# Tuning a nanobody against ribosomal silencing factor RsfS

The target, RsfS from Bacteroidota: MTKKTVSTDTLLSAILHELSQIKARDIVLMDLRGIESAVCSYFVVCTGNSSTHVHSIAGQVEKQVSRTTGERPWHVEGADNAQWVLMDYADIVVHVFQEATRQFYDLESLWGDAKITRIEEEA

The starting binder, a 126-residue nanobody: EVQLVESGGGLVQPGGSLRLSCAASGRTSSISNMAWFRQAPGQEREFVAGILLSLGLTLYADSVRGRFTNSRDNSKNTLYLQMNSLRAEDTAVYYCAASVGNDNTGGYLLQGYPYWGQGTLVTVSS

Predicted starting complex, target first:
Amino acid sequence: MTKKTVSTDTLLSAILHELSQIKARDIVLMDLRGIESAVCSYFVVCTGNSSTHVHSIAGQVEKQVSRTTGERPWHVEGADNAQWVLMDYADIVVHVFQEATRQFYDLESLWGDAKITRIEEEA
Amino acid sequence: EVQLVESGGGLVQPGGSLRLSCAASGRTSSISNMAWFRQAPGQEREFVAGILLSLGLTLYADSVRGRFTNSRDNSKNTLYLQMNSLRAEDTAVYYCAASVGNDNTGGYLLQGYPYWGQGTLVTVSS
């Protein structure tokens, strides 16, 4: 197993930073640690304005998080059509959706016992 | 190294408002994040709202989003929590927390804060 170079909190902070910088919308942190069946600690869920924006969000997150933390995703799925890109950082899974696709899958309801935190820019 | 003092708690009717303050002193230039937590009788302490100072991001528990607003006064090292549309379930002791350090070694987002205030009681009751 490749060893992590940074803590989960550091990786999470880096991901949230890059999502904000690239103007991802409706950024939500789902804490899954209280759910026995969960295979990871966190989902980070956000929305892009278009398939181009979703693709750019995923690419920018991967590039900049690697630059600042040394962490790369174990697996990236869905980047080709960019309706839903999944970036698996093992303990954190990032989900970048187009709006309609986000509403269809509705991860927040599917994992309804998760503790939800919403991320906004400081006023 | 860092001291935090909360104020502004009190008794308020449902639908009312309160503004909490958290004054930071000591080595305040090293503070990286500040947050509000609350604890009701018989419940675990829970995250309410926070600010990641270096990133300029504010975080809200879903249960308070739209009703509570974080803000700060950099000249006074003070974090504010404006609480509007208060409900009975908001009754709790509210705590201010802070972390210090460089983002490269890890941030404290929802847990693991090393510095805490004494708490201020908010009671929402008709």

Residues are numbered sequentially along each chain, not by an antibody scheme. All structures and binding outcomes here are computed, and none is measured.

The site spans a target helix running through Thr8 to Ser20, neighboring residues including Leu29, Arg33 and Tyr42, and a strand from Lys115 to Glu121, followed by Glu122. Binder residues 56, 58, 60 and 62, in CDR2 and the adjoining framework, pair backbone to backbone with that last stretch. Binder Asp62, Arg65 and Arg72 form salt bridges with target Arg118, Glu120 and Glu122, respectively, while CDR3 reaches target Leu12, Leu29 and Arg33.

Mutations always refer to the binder. Each variant is built on and compared with the current lead, initially the starting design.

## 1. Leu59Phe

Binder Leu59, in CDR2, packs against Thr117 and Ile119 on the target strand. The predicted effect of Leu59Phe on binding is strongly unfavorable, so leucine stays.

Phenylalanine touches the same two residues, so the contacts alone do not explain the drop. A rigid ring may fit poorly beside the paired backbones.

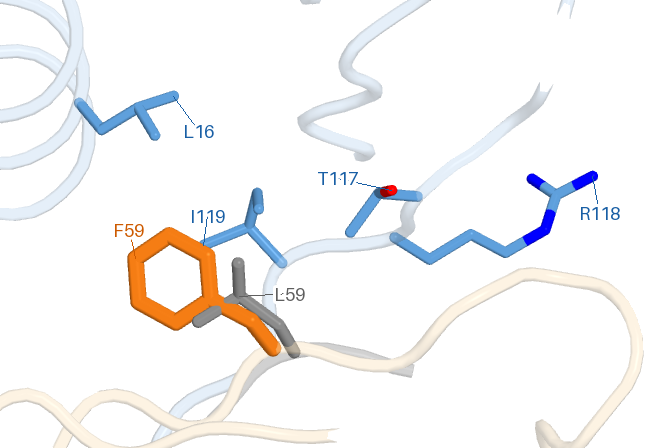
Leu59Phe beside target Leu16 and Thr117 to Ile119, with the old side chain gray, the new one orange and target residues blue. In every panel, a dashed line is a polar contact in that particular model; only those that persist from model to model count as bonds in the text.

## 2. Gly106Leu

Binder Gly106, in CDR3, only grazes target Ser7. Gly106Leu makes predicted binding stronger, and this variant becomes the current lead.

The leucine nestles against target Thr8, Asp9, Leu12 and Tyr42 and makes a backbone hydrogen bond to Asp9. Binder Leu55 and Thr105 also gain contacts with target Ser13. The likely benefit is that a nonpolar side chain now covers a partly hydrophobic patch that glycine left open.

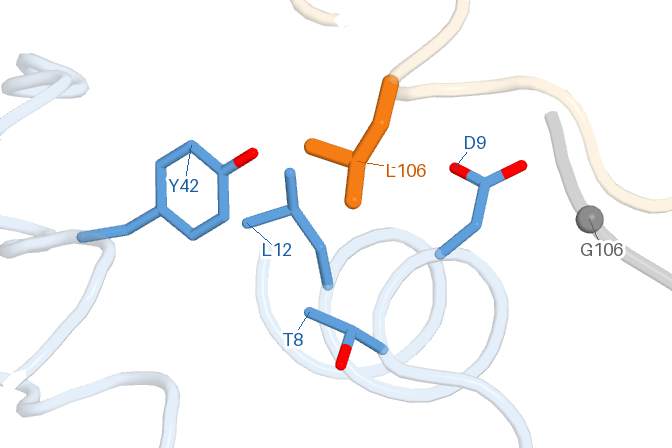
Gly106Leu among target Thr8, Asp9, Leu12 and Tyr42, with the old binder laid onto the new pose.

## 3. Thr58Ile

Binder Thr58, in CDR2, rests on target Glu120 and shares a backbone hydrogen bond with it. With Thr58Ile, the binder likely ranks above the current lead, and the mutation is carried forward.

The backbone bond survives and the packing shifts to target Glu122, though binder Thr105 loses its hydrogen bond to target Ser13. Isoleucine keeps threonine's strand-friendly β-branching and may cover the glutamate's carbon stem better.

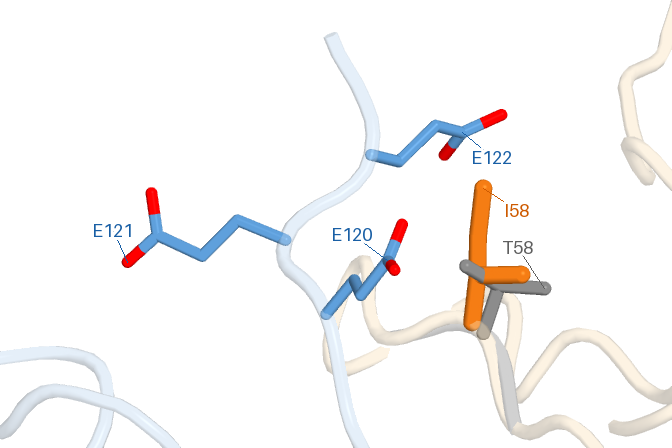
Thr58Ile alongside target Glu120, Glu121 and Glu122.

## 4. Leu55Glu + Asn104Glu

Binder Leu55, in CDR2, leans on target His17, while Asn104, in CDR3, makes a backbone hydrogen bond to target Ser13. The computed effect of the pair on binding is strongly unfavorable, and both are dropped.

Glu55 still meets His17, but Glu104 loses the bond and merely brushes target Asp9. A charge on a packing surface and another near an acid could both be costly; this variant cannot separate them.

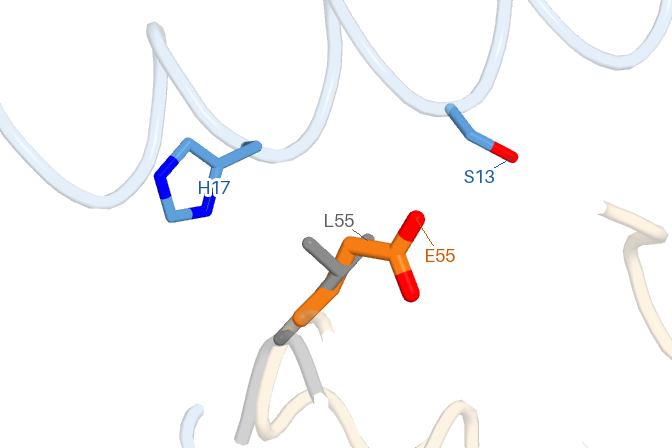
The Leu55Glu mutation near target Ser13 and His17.

## 5. Ile51Phe + Asn104Pro

Binder Ile51, in CDR2, has only glancing contact with target Glu122, and Asn104 bonds through its backbone to target Ser13. Together, these mutations weaken predicted binding, so the lead stands.

Phe51 packs against Glu122 and Pro104 keeps the bond, leaving no obvious explanation in the contacts. The ring may crowd CDR2, or proline may strain CDR3.

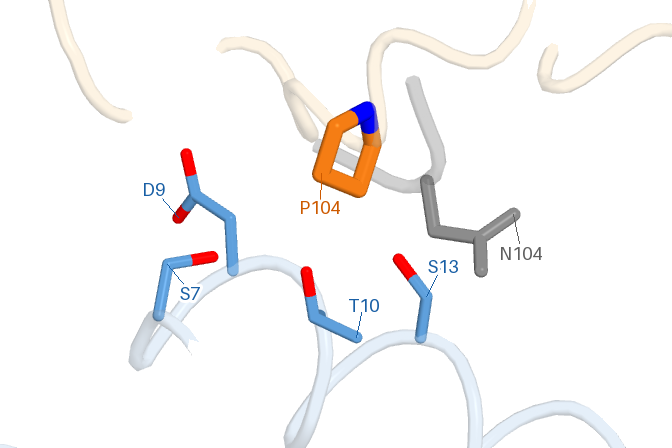
The Asn104Pro mutation near target Ser7, Asp9, Thr10 and Ser13.

## 6. Leu106Gly + Tyr108Leu

In this comparison, binder Leu106 sits on target Leu12, and Tyr108, also in CDR3, lies against target Leu29 and Thr117. With both mutations, the binder likely ranks below the current lead, which is retained.

Gly106 has no stable contact and Leu108 just skims target Asp9, although binder Leu110 picks up target Leu29. Lost nonpolar packing is a plausible cause, but either position could be responsible.

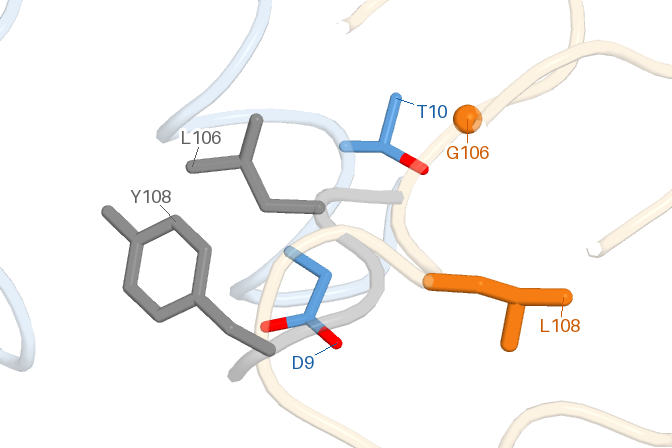
Leu106Gly + Tyr108Leu near target Asp9 and Thr10, with the old binder laid onto the new pose.

## 7. Leu57Trp + Thr105His

Binder Leu57, in CDR2, spans target Leu16 on the helix and Ile119 and Glu121 on the strand. Thr105, in CDR3, touches target Asp9. The modelled effect on binding is strongly unfavorable, and neither mutation is kept.

Trp57 reaches target Leu16, Leu19, Ser20, Ile27 and Ile119 and hydrogen-bonds to Ser20, while His105 remains on Asp9. More contact need not mean a better fit: tryptophan may be too bulky between helix and strand, though the histidine could also be at fault.

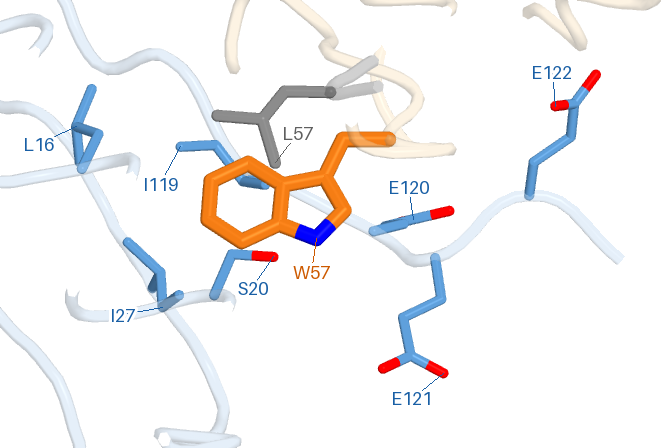
The Leu57Trp mutation among target Leu16, Ser20, Ile27 and Ile119 to Glu122.

## 8. Leu55Glu

Here binder Leu55, which packs on target His17, changes alone. Leu55Glu makes predicted binding weaker, so leucine remains.

Glutamate keeps the contact, but partly burying its charge probably costs more than it returns. The drop is smaller than in variant 4, suggesting that Asn104Glu added a penalty there.

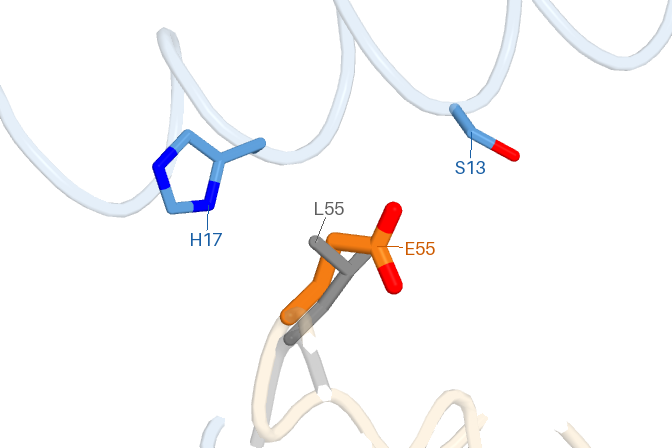
Leu55Glu beside target Ser13 and His17.

## 9. Gly56Lys

Binder Gly56, in CDR2, shares a backbone hydrogen bond with target Glu122. With Gly56Lys, the binder likely ranks alongside the current lead, and the mutation is not adopted.

The bond persists, while binder Leu57 loses touch with target Glu121. Lysine forms no salt bridge despite the nearby acids, so this position seems to contribute mainly through its backbone.

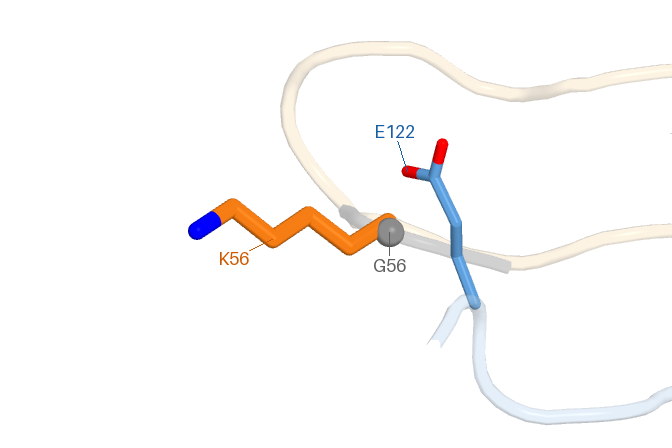
Gly56Lys next to target Glu122.

## 10. Leu57Ile

Binder Leu57 contacts target Leu16, Ile119 and Glu121. The predicted effect of swapping it for its isomer is unfavorable, and the lead is unchanged.

Isoleucine holds Leu16 and Ile119 but loses Glu121. That contact also vanished in variant 9 without evident cost, so the likelier problem is shape, with branching closer to the backbone suiting this space less well.

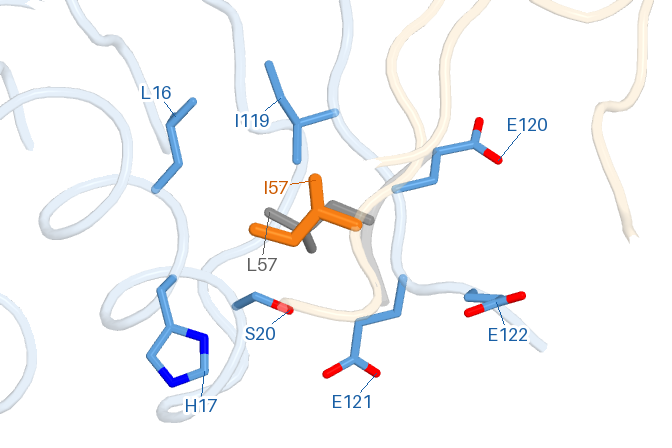
Leu57Ile among target Leu16, His17, Ser20 and Ile119 to Glu122.

## 11. Leu59Thr

In the current lead, binder Leu59 rests on target Thr117. Leu59Thr makes modelled binding weaker and is set aside.

Threonine touches both Thr117 and Ile119, so lost contacts are not the cause. Since the larger phenylalanine also fared poorly, the position appears to prefer leucine's particular size and nonpolar shape.

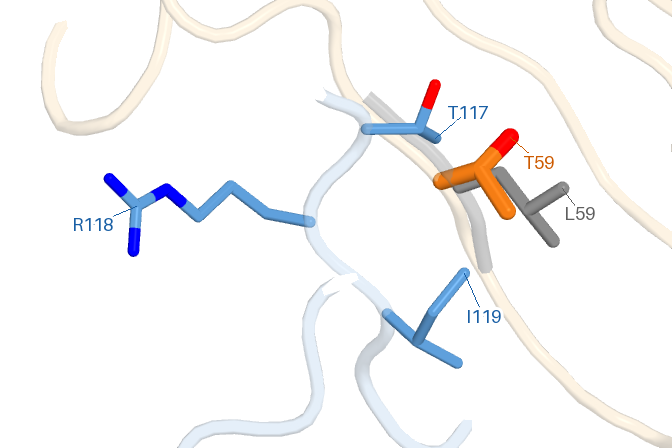
Leu59Thr against target Thr117, Arg118 and Ile119.

## 12. Leu109His

Binder Leu109, in CDR3, packs against target Tyr42. With Leu109His, the binder likely ranks below the current lead, so leucine is kept.

Histidine gives up that packing and hydrogen-bonds to target Arg33, while binder Tyr108 gains a hydrogen bond to Tyr42. These bonds must compete with water and apparently do not repay the lost hydrophobic contact.

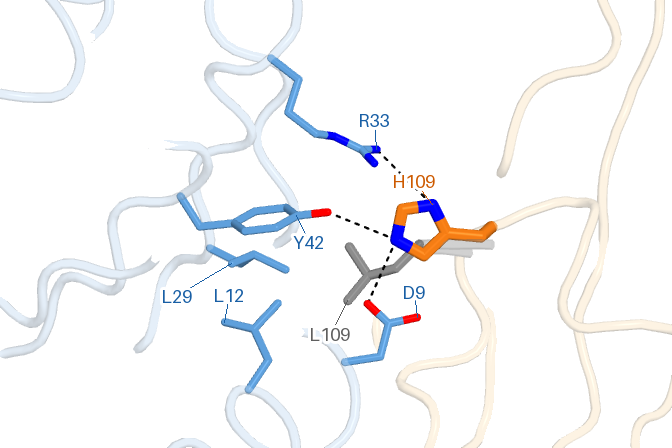
Leu109His near target Asp9, Leu12, Leu29, Arg33 and Tyr42.

## 13. Leu55Asn

Binder Leu55, lying on target His17, now becomes a neutral polar residue. The computed effect of Leu55Asn on binding is strongly unfavorable, and the lead holds.

Asparagine hardly reaches His17, and binder Leu57 loses target Glu121. Charge therefore cannot be the only concern here. Both replacements suggest a need for nonpolar surface against the histidine, which glutamate's longer stem may partly supply.

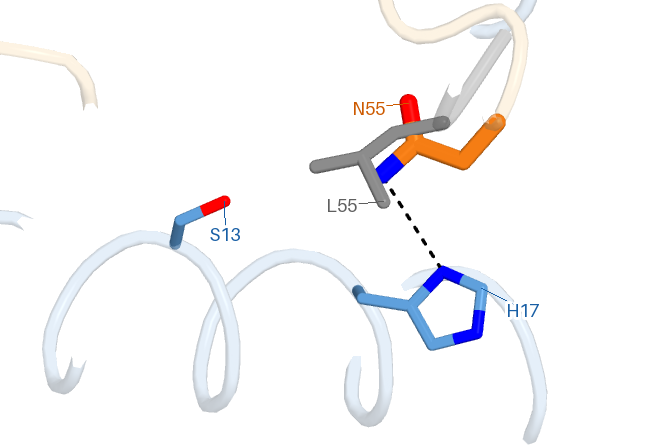
Leu55Asn beside target Ser13 and His17.

## 14. Tyr108Leu

Binder Tyr108 lies against target Leu29 and Thr117. On its own, Tyr108Leu leaves predicted binding about the same and is not carried forward.

Leucine makes no lasting target contact, while binder Thr105 regains its hydrogen bond to target Ser13. Either the tyrosine contributes little or that bond compensates. This points to Leu106Gly as the main liability in variant 6.

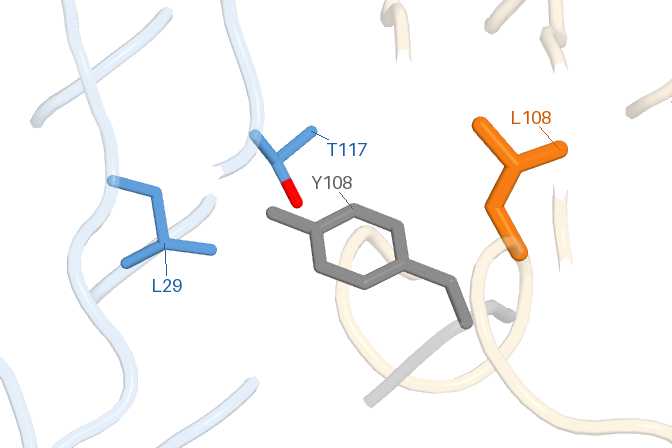
Tyr108Leu near target Leu29 and Thr117.

## 15. Ser54Asn + Leu110Asp

Binder Ser54, in CDR2, has no consistent target contact, and Leu110, in CDR3, only brushes target Asp9. With both mutations, the binder likely ranks above the current lead, and this variant takes its place.

Neither new residue steadily touches the target, so direct contacts do not account for the gain. Altered loop conformations or removal of an exposed leucine might, but neither mutation can be credited individually.

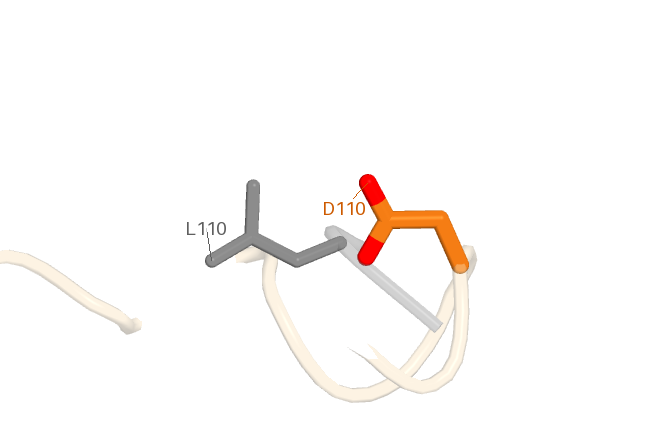
Leu110Asp, with the old binder laid onto the new pose and no target residue close enough to draw.

## 16. Leu59Val + Gly107Leu

Binder Leu59 packs on target Thr117 and Ile119, while Gly107, in CDR3, grazes target Asp9. The predicted effect of the pair on binding is unfavorable, and both are discarded.

Val59 keeps both partners, and Leu107 only skims target Leu29. CDR3 contacts rearrange: binder Asp103 gains target Asp9, binder Asn104 bonds to target Ser13, and binder Thr105 trades target Asp9 and Leu12 for Thr8. Binder Leu55 also loses target His17. The shorter valine or the loss of a flexible glycine could be responsible.

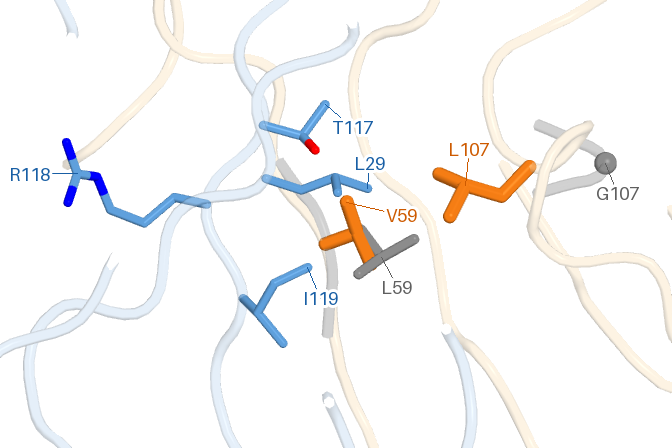
Leu59Val + Gly107Leu near target Leu29 and Thr117 to Ile119.

## 17. Leu106Gly

Binder Leu106 contacts target Thr8, Asp9, Leu12 and Tyr42, with a backbone hydrogen bond to Asp9. Leu106Gly makes predicted binding much weaker, so leucine stays.

Glycine scarcely touches Asp9. Although binder Gly107 gains a backbone bond to that residue, binder Thr105 loses its hold on target Asp9 and Leu12, and binder Tyr108 leaves target Leu29. Leu106 thus appears both to cover the patch and to position its neighbors.

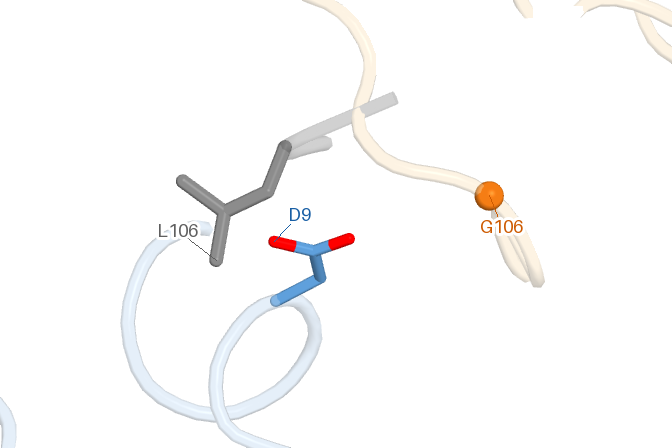
Leu106Gly near target Asp9, with the old binder laid onto the new pose.

## The resulting design

The best design is variant 15, carrying Ser54Asn + Thr58Ile + Gly106Leu + Leu110Asp. It is predicted to bind far better than the start, with a confidently modelled interface.

Its sequence: EVQLVESGGGLVQPGGSLRLSCAASGRTSSISNMAWFRQAPGQEREFVAGILLNLGLILYADSVRGRFTNSRDNSKNTLYLQMNSLRAEDTAVYYCAASVGNDNTLGYLDQGYPYWGQGTLVTVSS

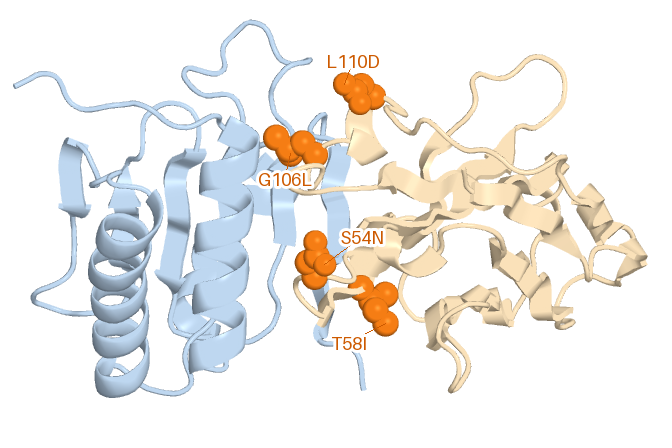
The final complex, with the target pale blue, the binder pale orange and side chains that differ from the start as orange spheres.

## What RsfS wants from a binder

The predictions favor backbone pairing along target Ile116 to Glu122, flanked by nonpolar side chains of the right shape. Leucine is preferred at binder position 55 against target His17, at 57 between target Leu16 and Ile119, and at 59 over target Thr117 and Ile119. Isoleucine improves on threonine at binder position 58. The salt bridges from binder Asp62 and Arg72 to target Arg118 and Glu122 persist, though no variant tests them.

In CDR3, the models favor Leu106 on the patch formed by target Thr8, Asp9, Leu12 and Tyr42, with binder Leu109 also covering Tyr42. Binder positions 56 and 108 each tolerate the single replacement tried, while Asn54 and Asp110 are supported only as a pair.

The predictions argue against glycine at binder position 106, polar replacements at 55, 59 and 109, an aromatic ring at 59, and even isoleucine at 57. On this surface, they favor well-fitted nonpolar packing over simply adding bulk or hydrogen bonds.